Target, a DUF4440 domain-containing protein from Polynucleobacter: MAANQNDIEVEAELLERQSVQYIQEQNWDALEAMLDPACQFIAKSGSYDRTSAMKLMKEMNLGPVEFKDFKVTQAGDNLIVSFCIAAIEYRDGTQLSPQFSPRLSVWKTQNGQRKCIAYADLIAS

Starting antibody Fv (heavy chain H: and light chain L:, each numbered sequentially; unprefixed residues are the target's): VH: QVQLQQSGAELVRPGTSVKMSCKAAGYDFTNFRIGWIKQRPGHGLEWIGDIFPPMLRINYNEKFKVKATLTADTSSVTAYMQLSSLTSEDSAIYYCTRLRRRAAEYWGQGTLVTVSA VL: DIVMTQSPSSLAMSVGQKVTLSCKSSQSLFSIFDEIDRLAWYQQKPGQSPKMLVYFADDRDSGVPDRFIGSGSGTDFTLTISSVQAEDLADYFCQQSDDIPLTFGAGTKLELK

In silico complex, binder last:
């Protein structure tokens, strides 16, 4: 009935890995379907709604990604997911060096499916 | 010095295919997207799509998604565009470009394609 | 798709005159990601490939003469040629680099009297 801690950690990891895989595959319809229409993203550069976040992701040349340190809590129907990600990104003759940096995301349940409602990119300066 | 050298003019018949090339020099081919742009007299400039060569990641203008196929070969430092099922509407000059944040910073000399019966 | 509207469609000028070309987009080109306006200007002389003059609305490309001045923000952009020279006979195109499909204006043809 209620998922145990291991089950929700496995689910959260699959959600985060799947979203990155959709970006890498340029499967934009599938990626957008994972995002709630009211989803907010925040990064050092500012906050984004779903539309502006999708535009940003469509421009990126995302290379290999590594994940670590998943921690998940469940608050009602929401998963609160923290993790670290290191991603290679190619931009204008530069390969951005990957360093692990923390992320926080929140996934609600809607009609039996998880939808991301918040995502924070917590790269320190 | 950045250079984009395109293949020569093509005279082809309707219903056939043509494949053109864009050989790059003077920069790291694996760090920039190559874009393709169509120009017909009286119809302006149309972005066809672009490709990121090391991963072969492609964006197409939906208008050209069936018409054009973009490829790249990092070992020969060359991007390619194939146009299929040619009609008179495909007669144009086709440019390859090296993009900087989706602006066409460097342009090849163009490949003229003429489709005639 | 973002529609780019250029005006005038053509213009005849004498050497030394100031020219202002207009480009308007159907939606804001300001990217909060970069905090820049994603607008470029190109010059195409007869029989030649286009050449980038300005990117990010107001950044002149390397080697472009100082007389070419990009300005504007949001949806309204201009390219000013402060003192037109004989070699400036060309078509001028604006292009938004904000969203796919990337789109160009129809161009402004500059003719010299």
């Amino acid at each position: 009935m209620a998922a145990n801690q291991n089950d929700i950690e496995v689910e959260a990891e699959l959600l985060e890995r799947q979203s990155v895989q959709y970006i890498q595959e340029q499967n934009w319809d599938a990626l957008e379907a994972m995002l709630d229409p009211a989803c907010q993203f925040i990064a050092k550069s500012g906050s984004y709604d779903r539309t502006s976040a999708m535009k940003l992701m469509k421009e990126m040349n995302l290379g290999p990604v590594e994940f670590k340190d998943f921690k998940v809590t469940q608050a009602g129907d929401n998963l609160i997911v923290s993790f670290c990600i290191a991603a290679i990104e190619y931009r204008d003759g530069t390969q951005l060096s990957p360093q692990f940096s923390p992320r926080l995301s929140v996934w609600k349940t809607q009609n039996g499916q998880r939808k991301c409602i918040a995502y924070a990119d917590l790269i320190a300066s | 010095q950045v250079q984009l050298q395109q293949s020569g003019a093509e005279l082809v018949r309707p219903g056939t295919s043509v494949k053109m090339s864009c050989k790059a020099a003077g920069y790291d081919f694996t760090n920039f997207r190559i874009g393709w742009i169509k120009q017909r007299p009286g119809h302006g400039l149309e972005w066809i799509g672009d490709i990121f060569p090391p991963m072969l990641r492609i964006n197409y203008n939906e208008k050209f998604k069936v018409k054009a196929t973009l490829t790249a070969d990092t070992s020969s430092v060359t991007a390619y565009m194939q146009l299929s099922s040619l009609t008179s509407e495909d007669s144009a000059i086709y440019y390859c470009t090296r993009l900087r944040r989706r602006a066409a910073e460097y342009w090849g000399q163009g490949t003229l394609v003429t489709v005639s019966a | 798709d973002i529609v780019m509207t250029q005006s005038p469609s053509s213009l005849a000028m004498s050497v030394g005159q100031k020219v202002t070309l207009s480009c308007k987009s159907s939606q804001s080109l300001f990217s909060i990601f970069d905090e820049i306006d994603r607008l470029a200007w190109y010059q195409q002389k007869p029989g030649q490939s286009p050449k980038m003059l300005v990117y990010f609305a107001d950044d002149r490309d390397s080697g472009v003469p100082d007389r070419f001045i990009g300005s504007g923000s949001g949806t309204d952009f201009t390219l000013t040629i402060s003192s037109v020279q004989a070699e400036d006979l060309a078509d001028y195109f604006c292009q938004q680099s904000d969203d796919i499909p990337l789109t160009f204006g129809a161009g402004t043809k500059l003719e010299l009297k």

All complexes were computer models, and all binding outcomes were predictions rather than measurements.

## Candidate 1

After R to N at position H:101 and D to Y at position L:99, the binder showed a large predicted loss in affinity. In CDR-H3, H:R101 had packed against D92 and hydrogen-bonded to it through its backbone, while L:D99 in CDR-L3 had rested against K55. The variant could not be placed reliably, and neither mutation could be singled out.

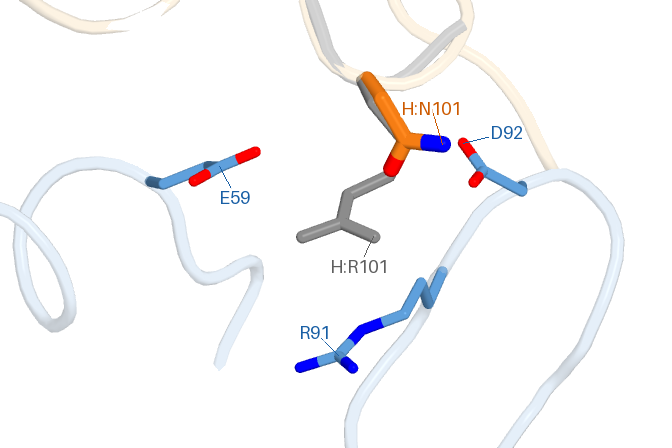
R to N at H:101, overlaid on the earlier pose near E59, R91 and D92, with the old side chain gray, the new orange and target residues blue. Throughout, dashed lines are the polar contacts of just the one model drawn; a bond that most other predictions lack is treated as absent in the text.

## Candidate 2

With M to L at position H:55, the modelled binder was an essentially unchanged partner. This CDR-H2 residue lost contact with G63 but still lay against Y90, which leucine apparently covered adequately. The starting design remained the incumbent.

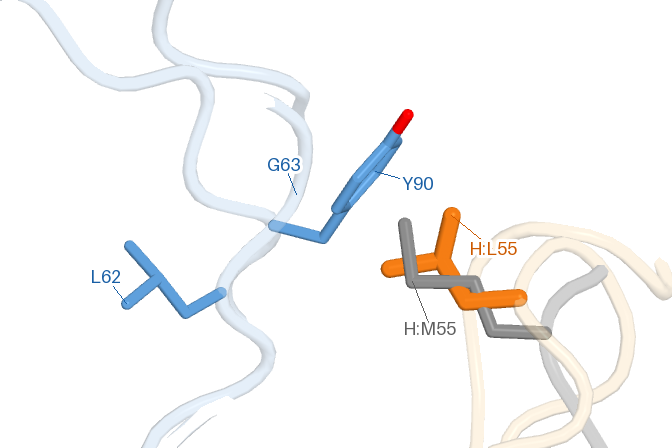
M to L at H:55, with L62, G63 and Y90.

## Candidate 3

F to W at position H:32 was predicted to make a better binder. Both rings packed from CDR-H1 against the loop residues D92 and G93. No new partner appeared, but the larger indole may have covered more of the backbone that glycine leaves exposed. This became the incumbent.

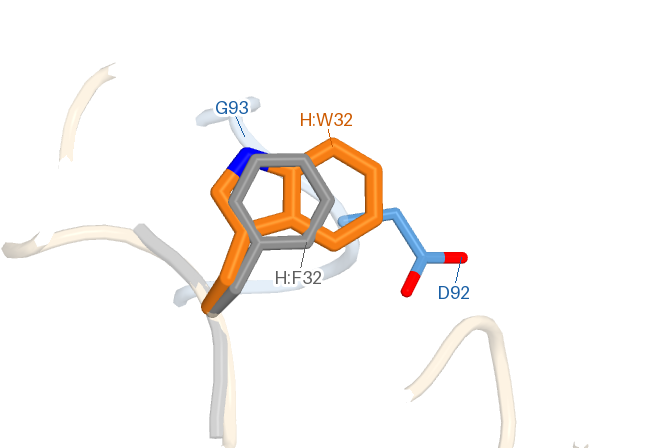
F to W at H:32, with D92 and G93.

## Candidate 4

Introduced together, N to T at position H:59 and D to I at position L:98 compromised the computed affinity. Threonine preserved the hydrogen bond to Q26, but isoleucine gave up a salt bridge and only grazed K55. Elsewhere, H:R102 left E59 and H:R57 gained a hydrogen bond to N61. The missing charge pair was a plausible cause, though untested alone.

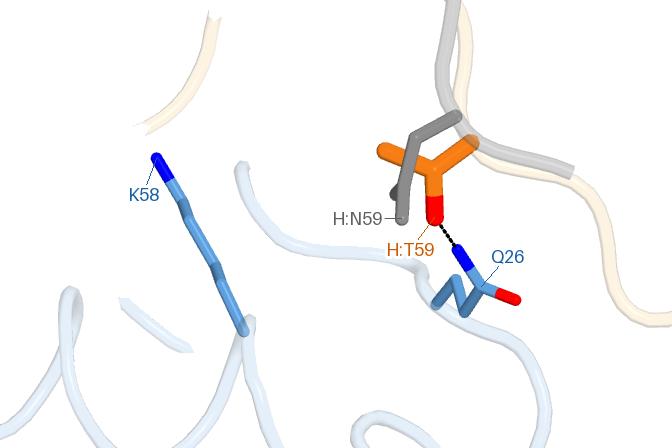
N to T at H:59, with Q26 and K58.

## Candidate 5

The variant with N to I at position H:31 was expected to bind about as well as the incumbent. Both residues packed on G93 and made a backbone-to-backbone hydrogen bond with it, which needs no particular side chain. The mutation was set aside.

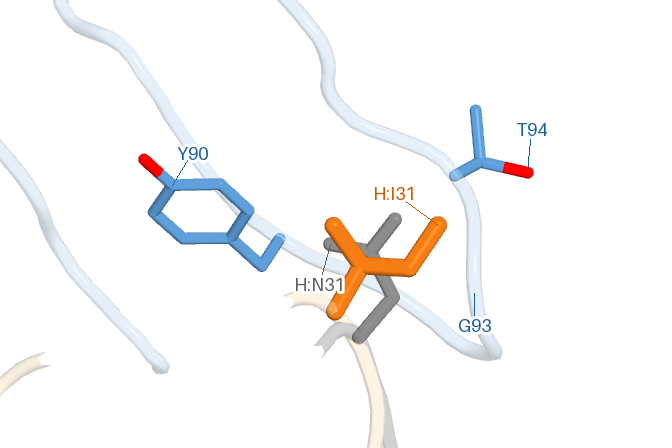
N to I at H:31, with Y90, G93 and T94.

## Candidate 6

After M to V at position H:55 and I to Q at position H:58, predicted affinity fell far below the incumbent's. These CDR-H2 residues had supplied packing on Y90 and a backbone hydrogen bond to Q26, respectively. Valine may have been too short, or glutamine may have unsettled the loop, but no dependable pose emerged to show either.

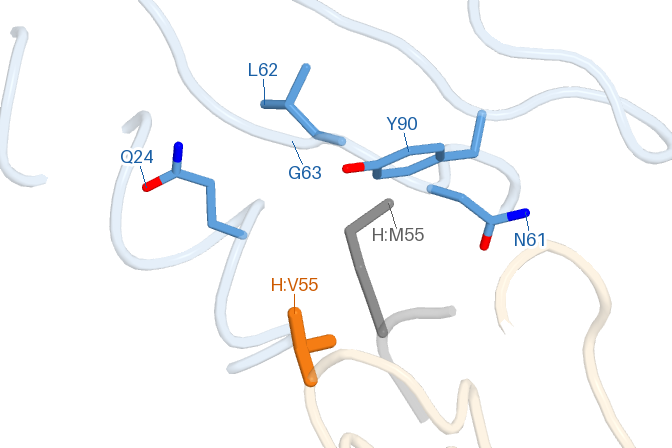
M to V at H:55, with Q24, N61, L62, G63 and Y90.

## Candidate 7

With N to I at position H:31 and F to R at position L:33, the modelled binder was a much tighter partner. H:I31 kept the G93 contacts. In CDR-L1, L:R33 retained phenylalanine's packing on L56 and R91 and its backbone hydrogen bond to Y48, and added a salt bridge with E89. H:R101 also came to pack on R91.

Because the H:31 mutation had been neutral alone, the gain probably came from L:R33. Arginine's long stem can stand in for a ring while its charged tip reaches a carboxylate, a benefit that seemed to outweigh having L:R33 and L:R38 near the positive R91. Both mutations entered the incumbent.

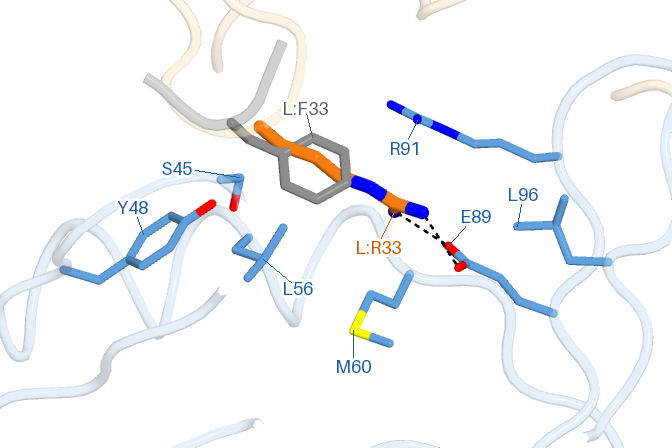
F to R at L:33, with S45, Y48, L56, M60, E89, R91 and L96.

## Candidate 8

L to G at position H:56 was predicted to be neutral. Neither residue touched the target consistently, so there was little to lose at this CDR-H2 site. H:R33 picked up a hydrogen bond to N61, but the incumbent stayed.

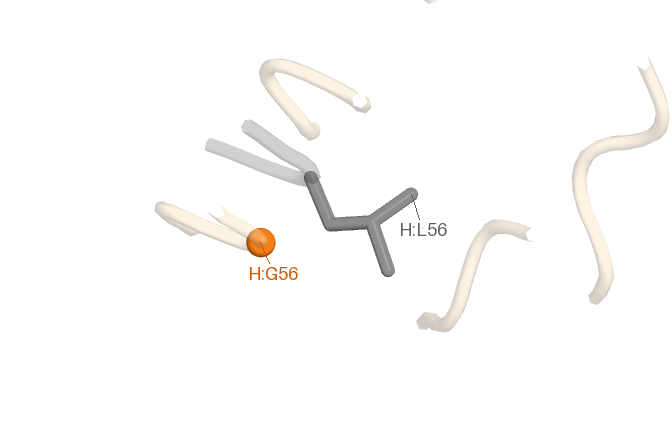
L to G at H:56, with no target residue close enough to draw.

## Candidate 9

Introduced into CDR-H2, F to L at position H:52 lowered the computed affinity. Leucine packed on N61 and Y90 just as phenylalanine had, and H:R33 again bonded to N61. The contacts did not explain the loss.

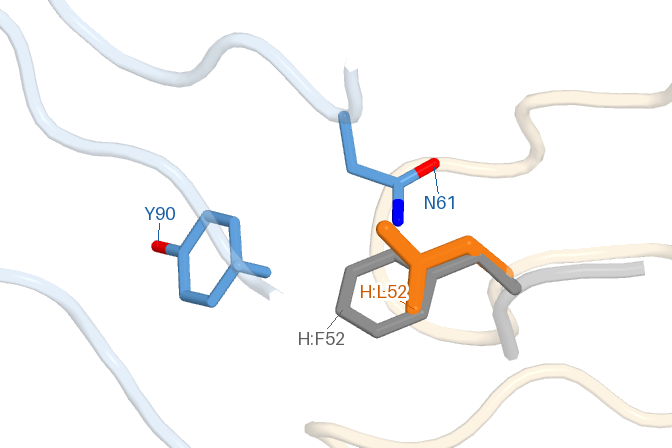
F to L at H:52, with N61 and Y90.

## Candidate 10

The variant with F to N at position H:52 was expected to bind about as well as the incumbent. Asparagine touched N61 but not Y90, which H:P54 now covered, perhaps in compensation. Leucine's result therefore did not mean that a ring was required. H:F52 was retained.

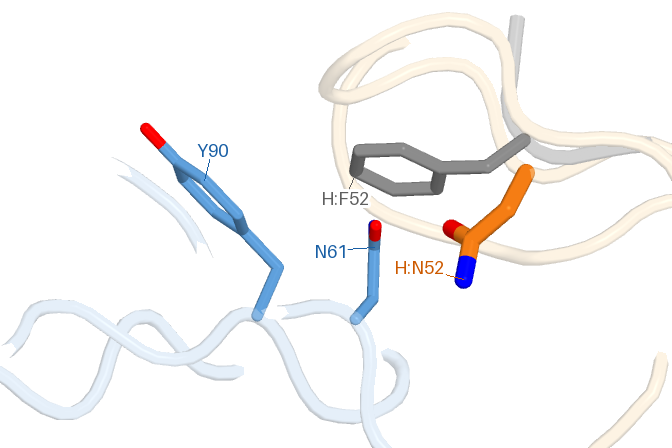
F to N at H:52, with N61 and Y90.

## Candidate 11

After R to M at position H:57 and D to L at position L:98, the binder showed a predicted loss in affinity. H:R57 had hydrogen-bonded to N61 and the backbones of Q24 and L62, whereas methionine merely packed on Q24, Q26 and N61. Leucine lost the K55 salt bridge, and the backbone bonds from H:I31 and H:I58 also disappeared. New polar contacts to N61, E59 and K55 apparently fell short of compensating, and either mutation could have been responsible.

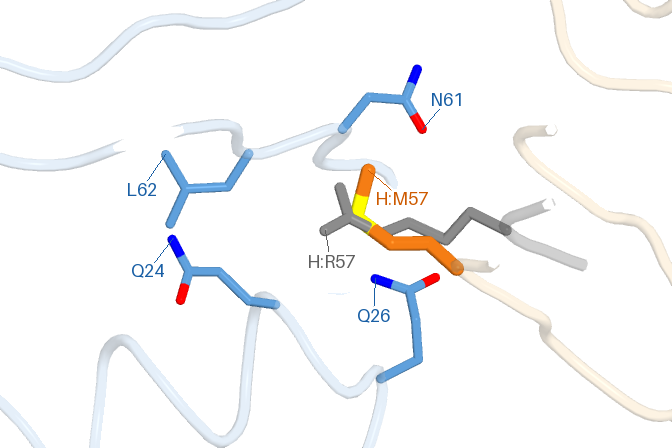
R to M at H:57, with Q24, Q26, N61 and L62.

## Candidate 12

With I to Y at position H:31, the modelled binder was a comparable partner. Tyrosine preserved the G93 contacts and reached T94 and Q95, but the extra coverage brought no evident benefit. H:I31 stayed.

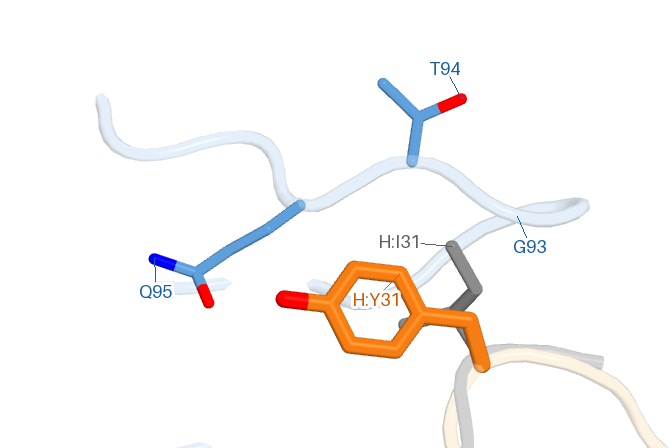
I to Y at H:31, with G93, T94 and Q95.

## Candidate 13

N to H at position H:59 together with R to L at position L:33 was predicted to make a worse binder. Histidine bonded to the K58 backbone instead of Q26. Leucine kept only the L56 packing, losing Y48, R91 and the E89 salt bridge, and L:D34 lost its salt bridge with R91. H:R101 and H:R102 both paired with E59. The decline fitted the inferred value of L:R33, though histidine may have contributed.

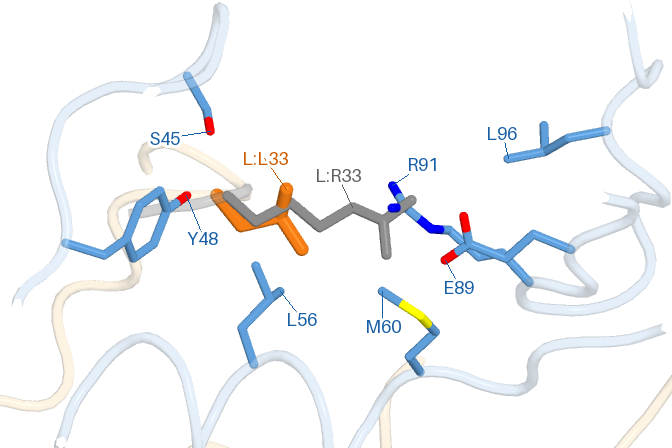
R to L at L:33, with S45, Y48, L56, M60, E89, R91 and L96.

## Candidate 14

Introduced alone, R to Y at position H:57 compromised the computed affinity. Tyrosine packed on Q24 and Q26 and kept the bond to the L62 backbone, but lost those to Q24 and N61. H:I58 also lost its bond to Q26. One hydroxyl, like methionine's nonpolar chain, seemed a poor replacement for arginine's several hydrogen-bond donors.

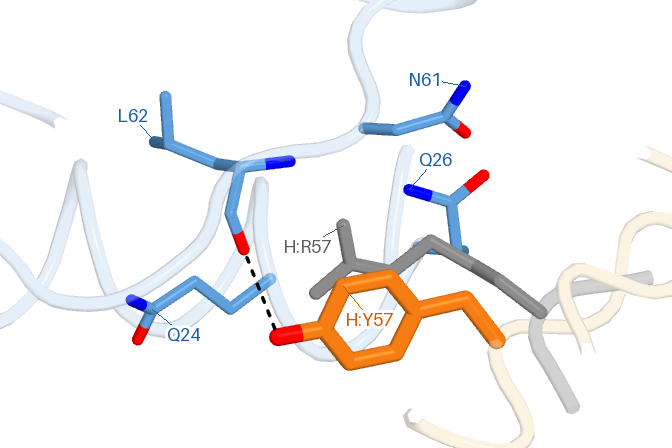
R to Y at H:57, with Q24, Q26, N61 and L62.

## Candidate 15

The variant with D to N at position L:99 was expected to match the incumbent in affinity. Both side chains lay against K55 without a salt bridge, suggesting that charge mattered little here. L:D99 was kept.

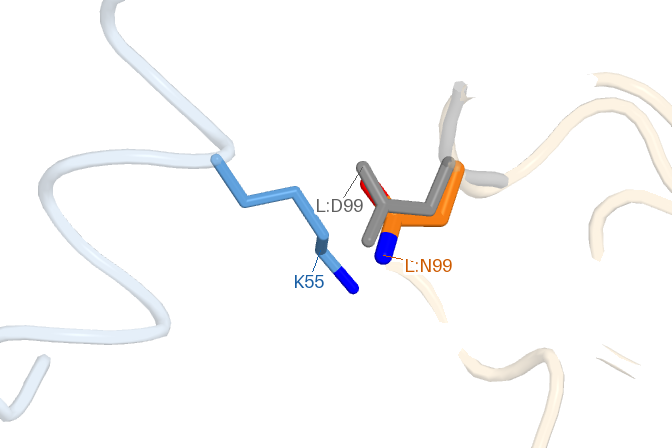
D to N at L:99, with K55.

## Candidate 16

After I to L at position H:58, predicted affinity was roughly level with the incumbent's. The backbone hydrogen bond to Q26 survived this conservative swap. L:R33 lost its backbone bond to Y48 at no evident cost, and the incumbent was unchanged.

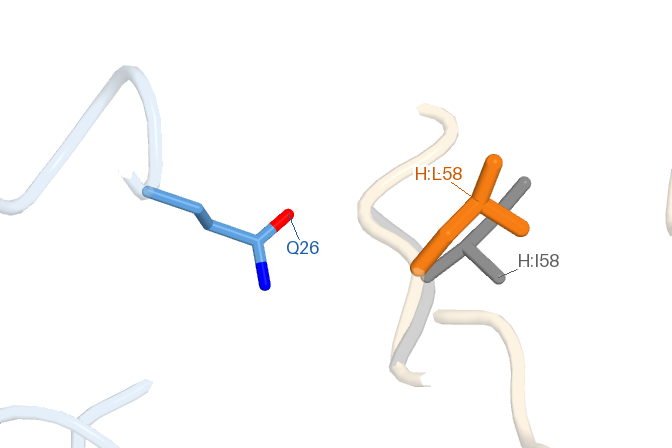
I to L at H:58, with Q26.

## Candidate 17

With D to Y at position L:34, the modelled binder was a looser partner. This CDR-L1 residue traded a salt bridge with R91 for a hydrogen bond to E59, and the contacts of H:R101 with R91, H:I58 with Q26 and L:I32 with G46 vanished. Aspartate had probably helped offset the positive charges gathered around R91.

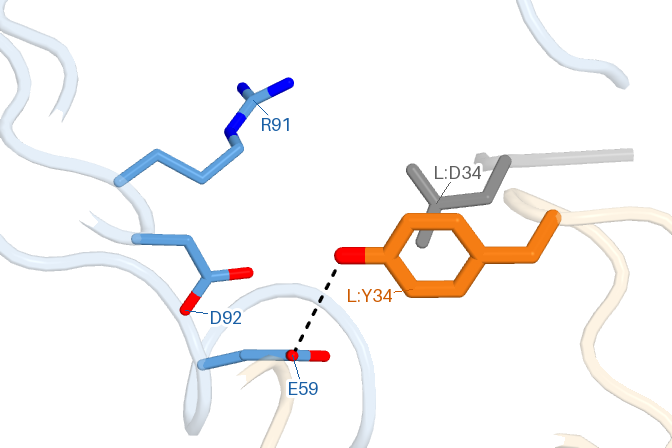
D to Y at L:34, with E59, R91 and D92.

## Final design

The best design was candidate 7: VH: QVQLQQSGAELVRPGTSVKMSCKAAGYDFTIWRIGWIKQRPGHGLEWIGDIFPPMLRINYNEKFKVKATLTADTSSVTAYMQLSSLTSEDSAIYYCTRLRRRAAEYWGQGTLVTVSA VL: DIVMTQSPSSLAMSVGQKVTLSCKSSQSLFSIRDEIDRLAWYQQKPGQSPKMLVYFADDRDSGVPDRFIGSGSGTDFTLTISSVQAEDLADYFCQQSDDIPLTFGAGTKLELK

It carried H:I31, H:W32 and L:R33 and was predicted to bind far better than the start, with moderate confidence in the modelled interface.

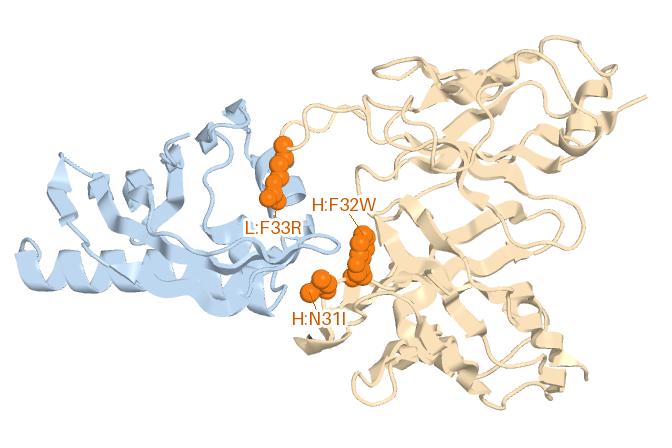
The final complex, with the target pale blue, the binder pale orange and the changed side chains as orange spheres.

The predictions favored a large aromatic at H:32 against D92 and G93, arginine at L:33 to cover L56 and reach E89, aspartate at L:34 opposite R91, and arginine at H:57 to bond with Q24, N61 and L62. Keeping L:D98 paired with K55 and H:R101 against D92 also looked prudent, although both were changed only in double mutants.

H:31 and H:58 bonded through their backbones and tolerated their single substitutions, as did H:55, H:56 and L:99. H:52 accepted asparagine, but leucine was disfavored. Above all, the predictions argued against trading salt bridges or multiple hydrogen bonds for hydrophobic or aromatic bulk.